Fitting a nanobody to a helical face of the terminase small subunit

A helical surface that mixes greasy side chains with amides and charges poses an awkward problem: a binder has to cover the hydrocarbon without leaving polar groups cut off from both water and partners. That was the situation for this nanobody against the terminase small subunit from Alphaproteobacteria. All structures and outcomes here were predicted by a model, and none was tested at the bench.

Target: MQVRRKMIGGQECYEIVEAFHHRGKVEYRSVVPLGTDPDPEESLRKHQESLIDVTRALIRLQPLQDADPAIRRKCDTLASRLKDEQERIGLLIDAIERLDDADAGGDAAQPENEETPEAEKP

Starting nanobody: QVQLVESGGGVVQAGGSLRLSCAASGSSAFIIQMAWYRQAPGNVRRLVAAINIITGTTNYEDSVRGRFTISRDNAENTVSLQMNSLKPEDTAIYYCNVFYYSGRRGRGYDSWGQGTQVTVSS

Modelled complex:
């Protein structure tokens, strides 16, 4: 696992990638995007804040949803966002733990620019 | 999979107290958020209280704030709901909910308890 920089539309973006073997070669695939922040722990903090905000919004709107179809749709959207944030947080925690395990070796670190191995999954 | 065992429901008079407990068990998974929902007769299941496992942040439905307390025992993967100053309007089936991430490259999952009845008589 390593943090990789890439340029999207002239902006620096970051992602956590992992190595895998394909046809006898080492290739990389995206595990979790970090956006413009290279620090995985800061990304985790931001997503935890978002999860808390989404949870608060959902719990406040639920009593009103039966009376207003727009509020019901917003509650459905918030429930979906809640699950998405929880999944992202889980990916980040796992990836951070695996980055920490790899730091002692440093041997798998291969910074690559502009590579997007999204098409391949094991 | 994470399995949930709920306990602590029952019949109590208005003004009384109950403590619900939910123990999470299962294979290697990390829990991100635990919550209590309730479903009164003829109504949809609604979020009552949530706790973010990583930050400790809690959220409550307005009608229970100040009366209910969600808490976690870090050593046991157990969440509790202390319910004080109970009202007949609190009568419902209460469900424990856990969102967890099971292993690398997995998706996040909801797990639900079977529900425990709380009945508050006037």

Numbering is sequential along each chain, with no antibody scheme. In the starting design, which was the first baseline, CDR1 reached the target's Ile89 and Ile93, CDR2 lay along its Gln48 to Arg56 stretch, and CDR3 faced its Lys83 to Asp94 stretch.

The first mutant put phenylalanine in place of Tyr101 and tyrosine in place of Gly108, both in CDR3. From what the model said, this likely diminished binding. Tyr101 had rested against the target's Gly90, Leu91 and Asp94, while Gly108 grazed its Glu87. The mutant could not be placed reliably, so either the lost hydroxyl or the added bulk could have been responsible. The baseline stayed.

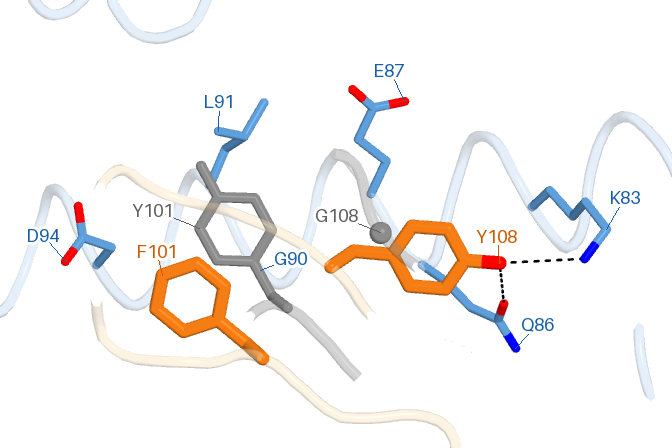
Phenylalanine in place of Tyr101 and tyrosine in place of Gly108, with old side chains gray, new ones orange, and target residues including Glu87, Leu91 and Asp94 blue. Each close-up shows one of several predicted models, with close polar atoms joined by dashes; a bond that most other predictions lack is treated as absent in the text.

With proline in place of Ile54 and valine in place of Thr55, both in CDR2, predicted binding seemed stronger than for the baseline. The old residues had leaned on the target's Gln48 and Ile52, respectively, and the new ones only brushed them, but the binder's Gln33 gained a hydrogen bond to target Gln86. Proline may have stiffened the loop in a useful shape, though neither change was tried alone. Both entered the baseline.

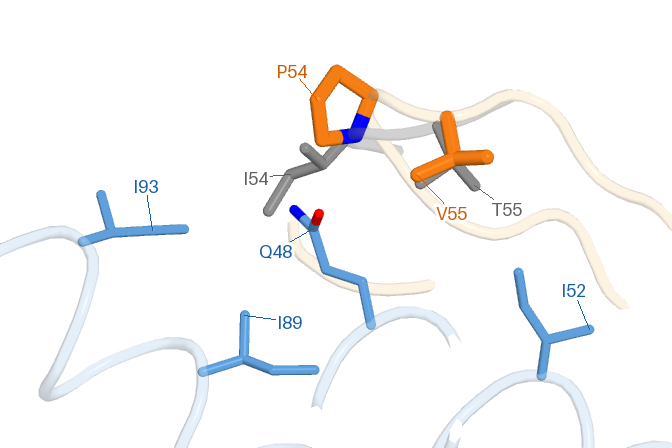
Proline in place of Ile54 and valine in place of Thr55, near target Gln48 and Ile52.

Next, CDR3 received isoleucine in place of Phe99, aspartate in place of Gly106, tryptophan in place of Arg107 and tyrosine in place of Gly108. These rendered the binder less potent in the prediction and were dropped. The nanobody sat differently: position 99 left the target's Gln86 and Glu87 and only skimmed the helix bearing its Gln48, to which the new Tyr108 hydrogen-bonded. Positions 106 and 107 made no lasting contact. The new contacts apparently did not repay the loss of the old arrangement.

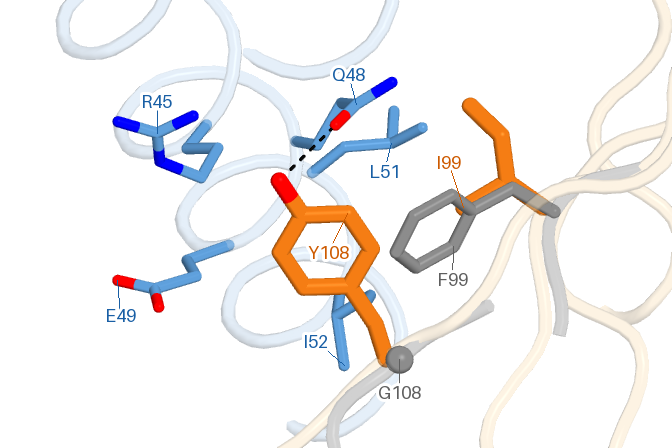
Tyrosine in place of Gly108 and isoleucine in place of Phe99 near target Gln48, Glu49 and Ile52, with the old binder laid onto the new pose.

The mutant with arginine in place of Phe30 in CDR1 and leucine in place of Tyr101 honestly looked like a big step backward in the model. Phe30 had covered the target's Ile93, next to the patch under Tyr101. With both rings gone, no dependable binding arrangement emerged, perhaps because this stretch of helix suits flat side chains. Neither change was kept.

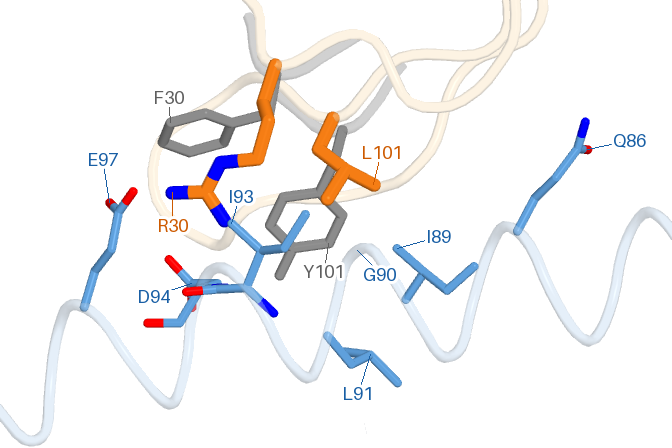
Leucine in place of Tyr101 and arginine in place of Phe30, laid onto the earlier pose near target Gly90, Ile93 and Asp94.

With arginine in place of Tyr101 as the only change, the interface was expected to become far weaker, so tyrosine stayed. Arginine might seem a natural partner for the target's Asp94, but the model could not settle on a complex. The target's Gly90 has no side chain and leaves a shallow spot on the helix, which a ring probably covers better than a flexible, charged chain.

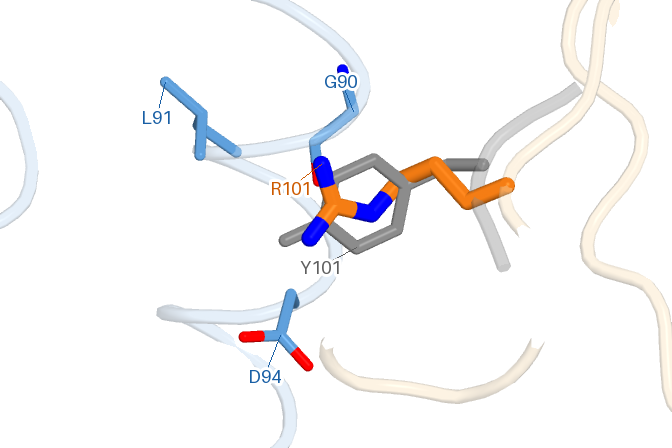
Arginine in place of Tyr101, beside target Gly90, Leu91 and Asp94.

Valine in place of Thr57 in CDR2, together with histidine in place of Gly108, likely reduced binding, according to the model. Val57 still met the target's Ile52, and His108 settled against its Glu87. The binder's Arg46 gained a hydrogen bond to the backbone of target Gln62, and its Val55 closed on target Ile52. However, its Gln33 lost the bond to target Gln86, and its Asn59 left target Thr55. Those losses may have outweighed the gains, and the pair was discarded.

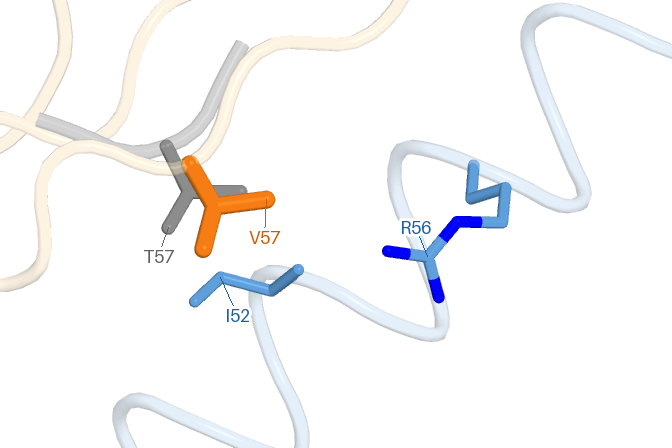
Valine in place of Thr57, near target Ile52 and Arg56.

For the mutant with threonine back in place of Val55 and aspartate in place of Tyr101, computed binding seemed far weaker than for the baseline, which stood. No trustworthy placement was found. Val55 had only grazed the target's Ile52, so the likelier culprit was trading a ring for a negative charge beside the target's Asp94.

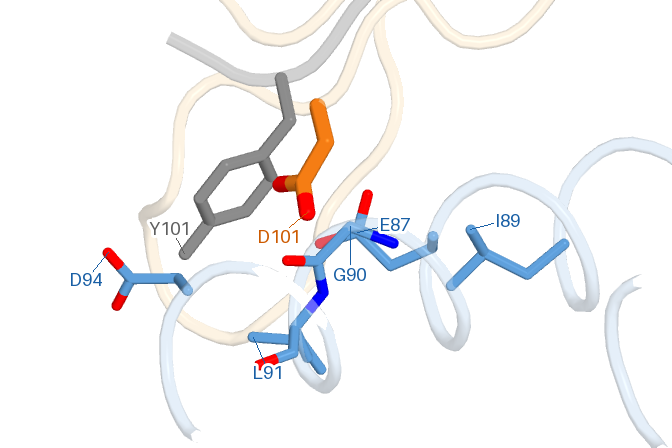
Aspartate in place of Tyr101, laid onto the earlier pose near target Gly90, Leu91 and Asp94.

Glutamate in place of Gln33, in CDR1, made the binder much less potent in the model and was rejected. Gln33 had bridged the helices, touching the target's Leu51 and hydrogen-bonding to its Thr55 and Gln86. Glutamate has nearly the same shape, but its charged form cannot donate hydrogen bonds and is costly to bury, which may be why the mutant found no clear seat.

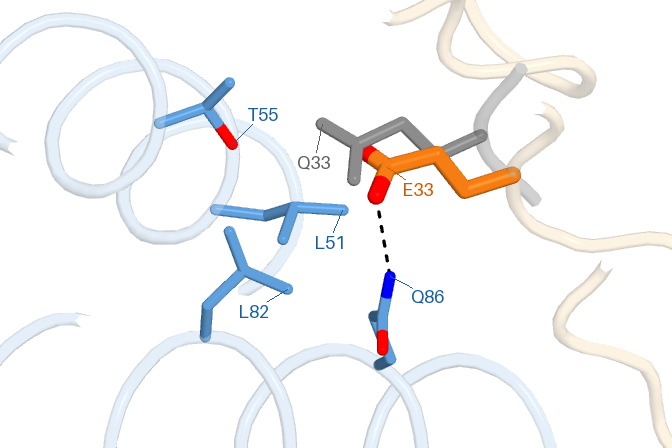
Glutamate in place of Gln33, among target Leu51, Thr55, Leu82 and Gln86.

Alanine in place of Asn59 in CDR2, paired with leucine in place of Tyr101, frankly looked like a major setback for predicted binding. Asn59 had lain against the target's Thr55 and Arg56 and hydrogen-bonded to the latter, which alanine's methyl cannot do. With the ring at 101 also gone and the docking uncertain, the blame could not be divided. The baseline held.

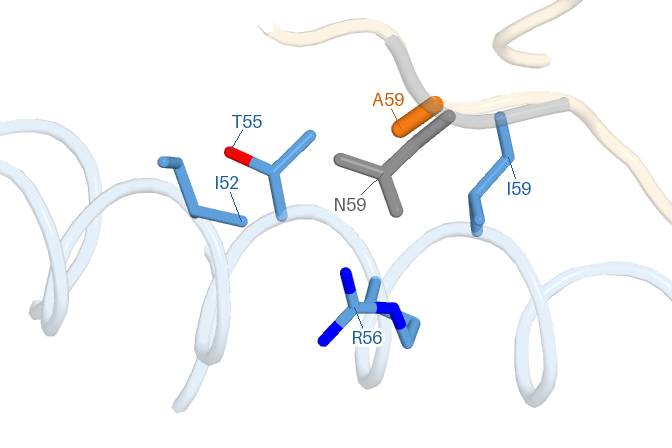
Alanine in place of Asn59, laid onto the earlier pose near target Thr55 and Arg56.

With tyrosine in place of Phe99, the interface was predicted to become stronger, and this mutant became the baseline. Phenylalanine had contacted the target's Gln86 and Glu87, whereas tyrosine kept only Gln86, and the binder's Asn59 slipped off target Thr55. A hydroxyl may suit these polar surroundings, but the contacts did not explain the gain.

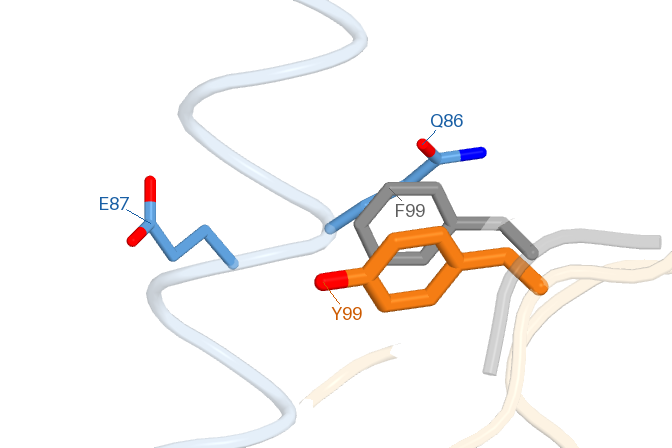
Tyrosine in place of Phe99, beside target Gln86 and Glu87.

Another CDR3 mutant had phenylalanine in place of Tyr99, aspartate in place of Tyr101, tyrosine in place of Arg105 and glutamate in place of Asp110. Going by the model, it likely cut binding sharply, and it was set aside. Phe99 still met target Gln86, Glu110 preserved a salt bridge to target Lys83, and position 105 remained out of contact. Asp101 kept target Gly90 but lost Leu91 and sat near the like charge of Asp94. That repulsion may have driven the accompanying shift of the nanobody, which broke its hydrogen bonds to target Gln86 and Arg56.

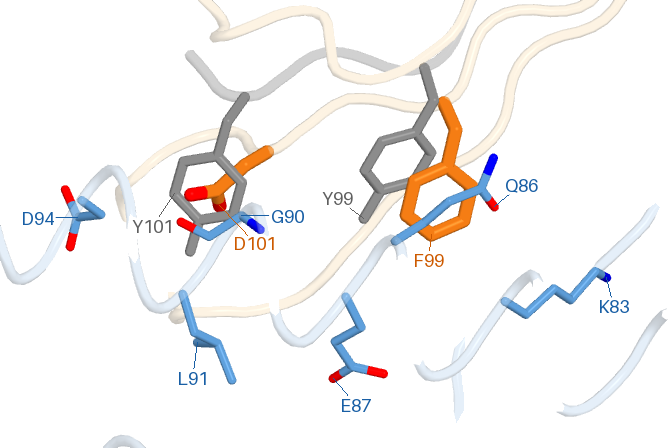
Aspartate in place of Tyr101 and phenylalanine in place of Tyr99, near target Gln86, Gly90 and Asp94.

Then came leucine in place of Ile32 in CDR1, aspartate in place of Asn59, phenylalanine in place of Tyr99 and arginine in place of Asp110. Modelled affinity seemed far below the baseline's, and none was retained. The binder docked differently, with positions 32 and 99 leaving the target's Ile89 and Gln86 for the area around its Ile52. Asp59 landed near the like-charged target Glu87, and Arg110 lay on target Ile93. Reversing the charge that had paired with target Lys83 plausibly contributed.

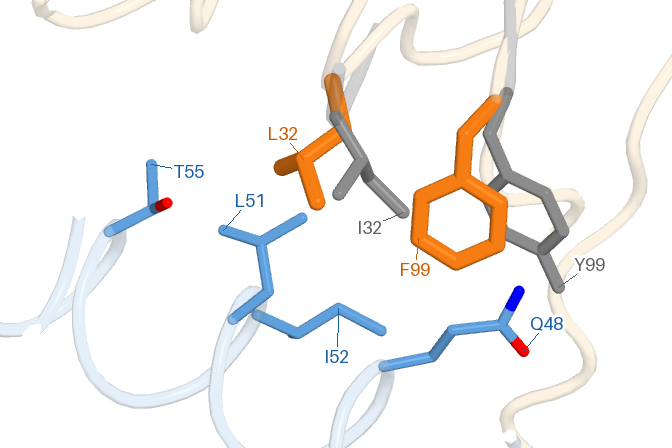
Leucine in place of Ile32 and phenylalanine in place of Tyr99 near target Gln48, Ile52 and Thr55, with the old binder laid onto the new pose.

Phenylalanine in place of Tyr100, in CDR3, left the binder neither more nor less potent, as far as the prediction could tell. Neither ring engaged the target steadily, which probably made the hydroxyl dispensable. Elsewhere, some packing was gained and a salt bridge from the binder's Arg46 to target Asp66 was lost. Tyr100 stayed.

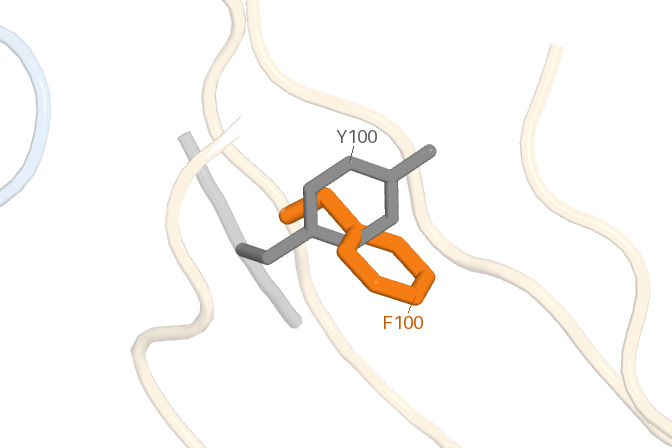
Phenylalanine in place of Tyr100, with no target residue close enough to draw.

Serine in place of Asn52 in CDR2, with isoleucine in place of Tyr99, honestly looked like a long step backward in the calculations and was not kept. The original residues had rested on the target's Ile52 and Gln86, respectively, and the mutant had no convincing fit. Serine may have been too short, or branched isoleucine a poor substitute for a flat ring.

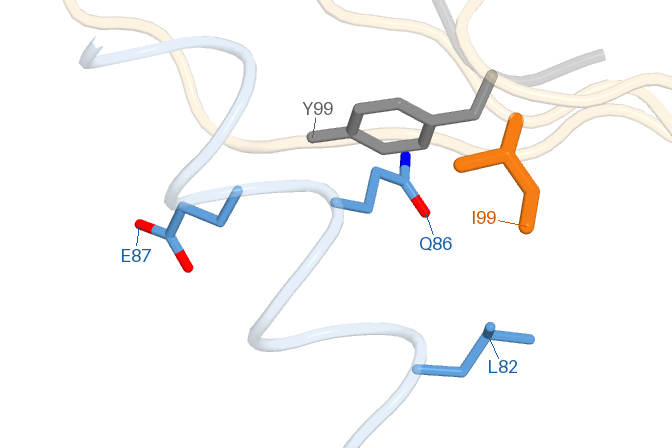
Isoleucine in place of Tyr99, near target Leu82, Gln86 and Glu87.

With leucine in place of Phe30, the modelled interface became neither noticeably stronger nor weaker, and the baseline was unchanged. Leucine held on to the target's Ile93 but gave up its Glu97, while small packing changes appeared elsewhere. A ring was apparently not essential for covering Ile93.

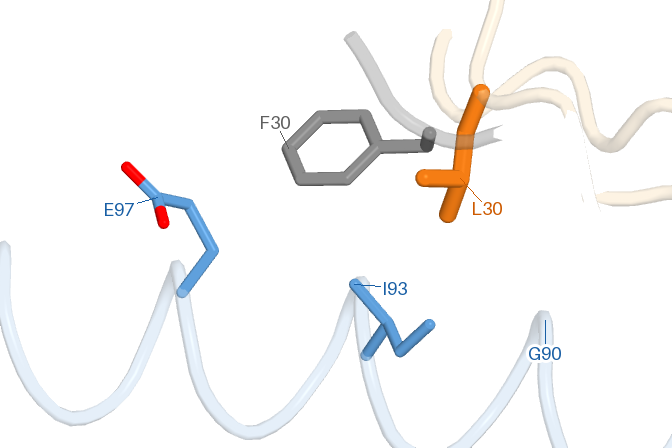
Leucine in place of Phe30, near target Gly90, Ile93 and Glu97.

A further mutant combined threonine in place of Ser27 and tyrosine in place of Phe30 in CDR1 with lysine in place of Arg104 and serine in place of Arg105 in CDR3. By the model's account, this likely enhanced binding, and all four joined the baseline. Tyr30 kept the target's Ile93 and Glu97, added its Asp94, and hydrogen-bonded to Glu97. The other positions had no stable contact before or after, so the hydroxyl was a tempting explanation, although it was never isolated.

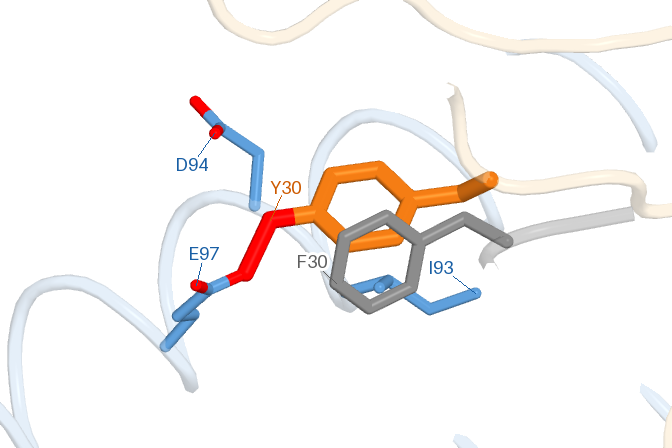
Tyrosine in place of Phe30, beside target Ile93, Asp94 and Glu97.

With phenylalanine in place of Tyr30, isoleucine in place of Val55, aspartate in place of Tyr99 and arginine in place of Tyr101, predicted binding strength appeared far lower than for the baseline, which remained. The mutant could not be positioned with confidence. Val55 had been marginal, but the other changes removed the hydrogen bond to target Glu97 and the rings on target Gln86 and Gly90. Arginine at 101 had already been very costly alone.

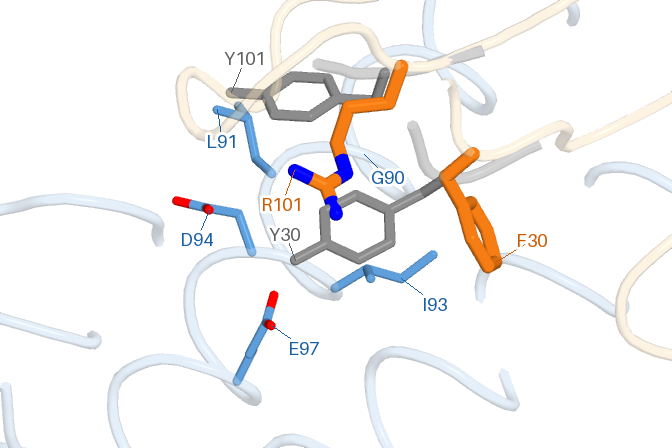
Arginine in place of Tyr101 and phenylalanine in place of Tyr30, near target Gly90, Asp94 and Glu97.

Tryptophan in place of Gln33, phenylalanine in place of Asn52, leucine in place of Thr57 and histidine in place of Tyr101 were predicted to render the binder far less potent, and were dropped. Trp33 lay between the helices without glutamine's hydrogen bonds, Phe52 moved from the target's Ile52 to its Gln48, Leu51 and Ile89, and Leu57 stayed on Ile52. His101 reached only target Gly90, and the binder's Tyr30 lost its packing against target Asp94 and Glu97. Extra hydrophobic bulk seemingly could not replace a precise fit.

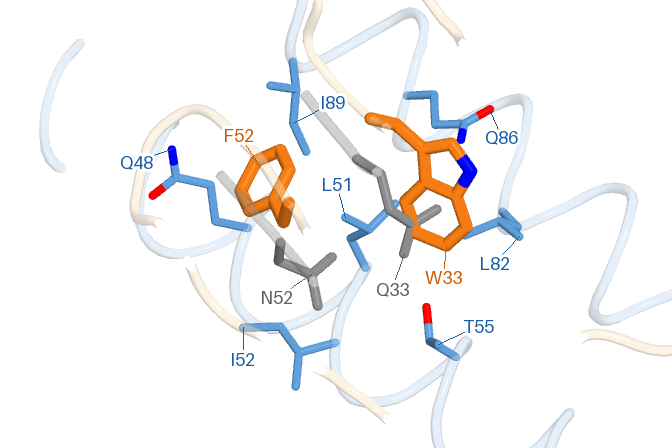
Tryptophan in place of Gln33 and phenylalanine in place of Asn52, among target Leu51, Thr55, Gln86 and Ile89.

The best design overall carried Thr27, Tyr30, Pro54, Val55, Tyr99, Lys104 and Ser105, and was predicted to bind far better than the start.

Its sequence: QVQLVESGGGVVQAGGSLRLSCAASGTSAYIIQMAWYRQAPGNVRRLVAAINIPVGTTNYEDSVRGRFTISRDNAENTVSLQMNSLKPEDTAIYYCNVYYYSGKSGRGYDSWGQGTQVTVSS

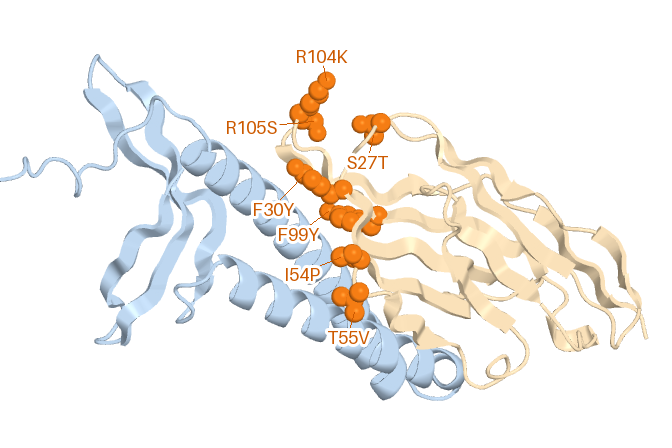
The whole final complex, with the target pale blue, the binder pale orange and side chains that differ from the start as orange spheres.

For this target, the predictions favored tyrosines along one helix: binder position 101 over target Gly90, Leu91 and Asp94, position 99 on target Gln86, and position 30 on target Ile93 with a hydrogen bond to Glu97, though leucine did about as well as phenylalanine there. They also favored neutral amides, with Gln33 linking the helices and Asn59 bonding to target Arg56. In support, the binder's Ile32 covered target Ile89, its Asn52 and Thr57 met target Ile52, and its framework residues Arg46, Leu47 and Glu61 held the target's Ile59 to Asp66 stretch.

The predictions argued against a negative charge at 33, either charge at 101 and, less cleanly, giving up the ring at 99 or enlarging Gly108. Every mutant that replaced Tyr101 fared worse in the model, so that residue and Gln33 would be the first to preserve.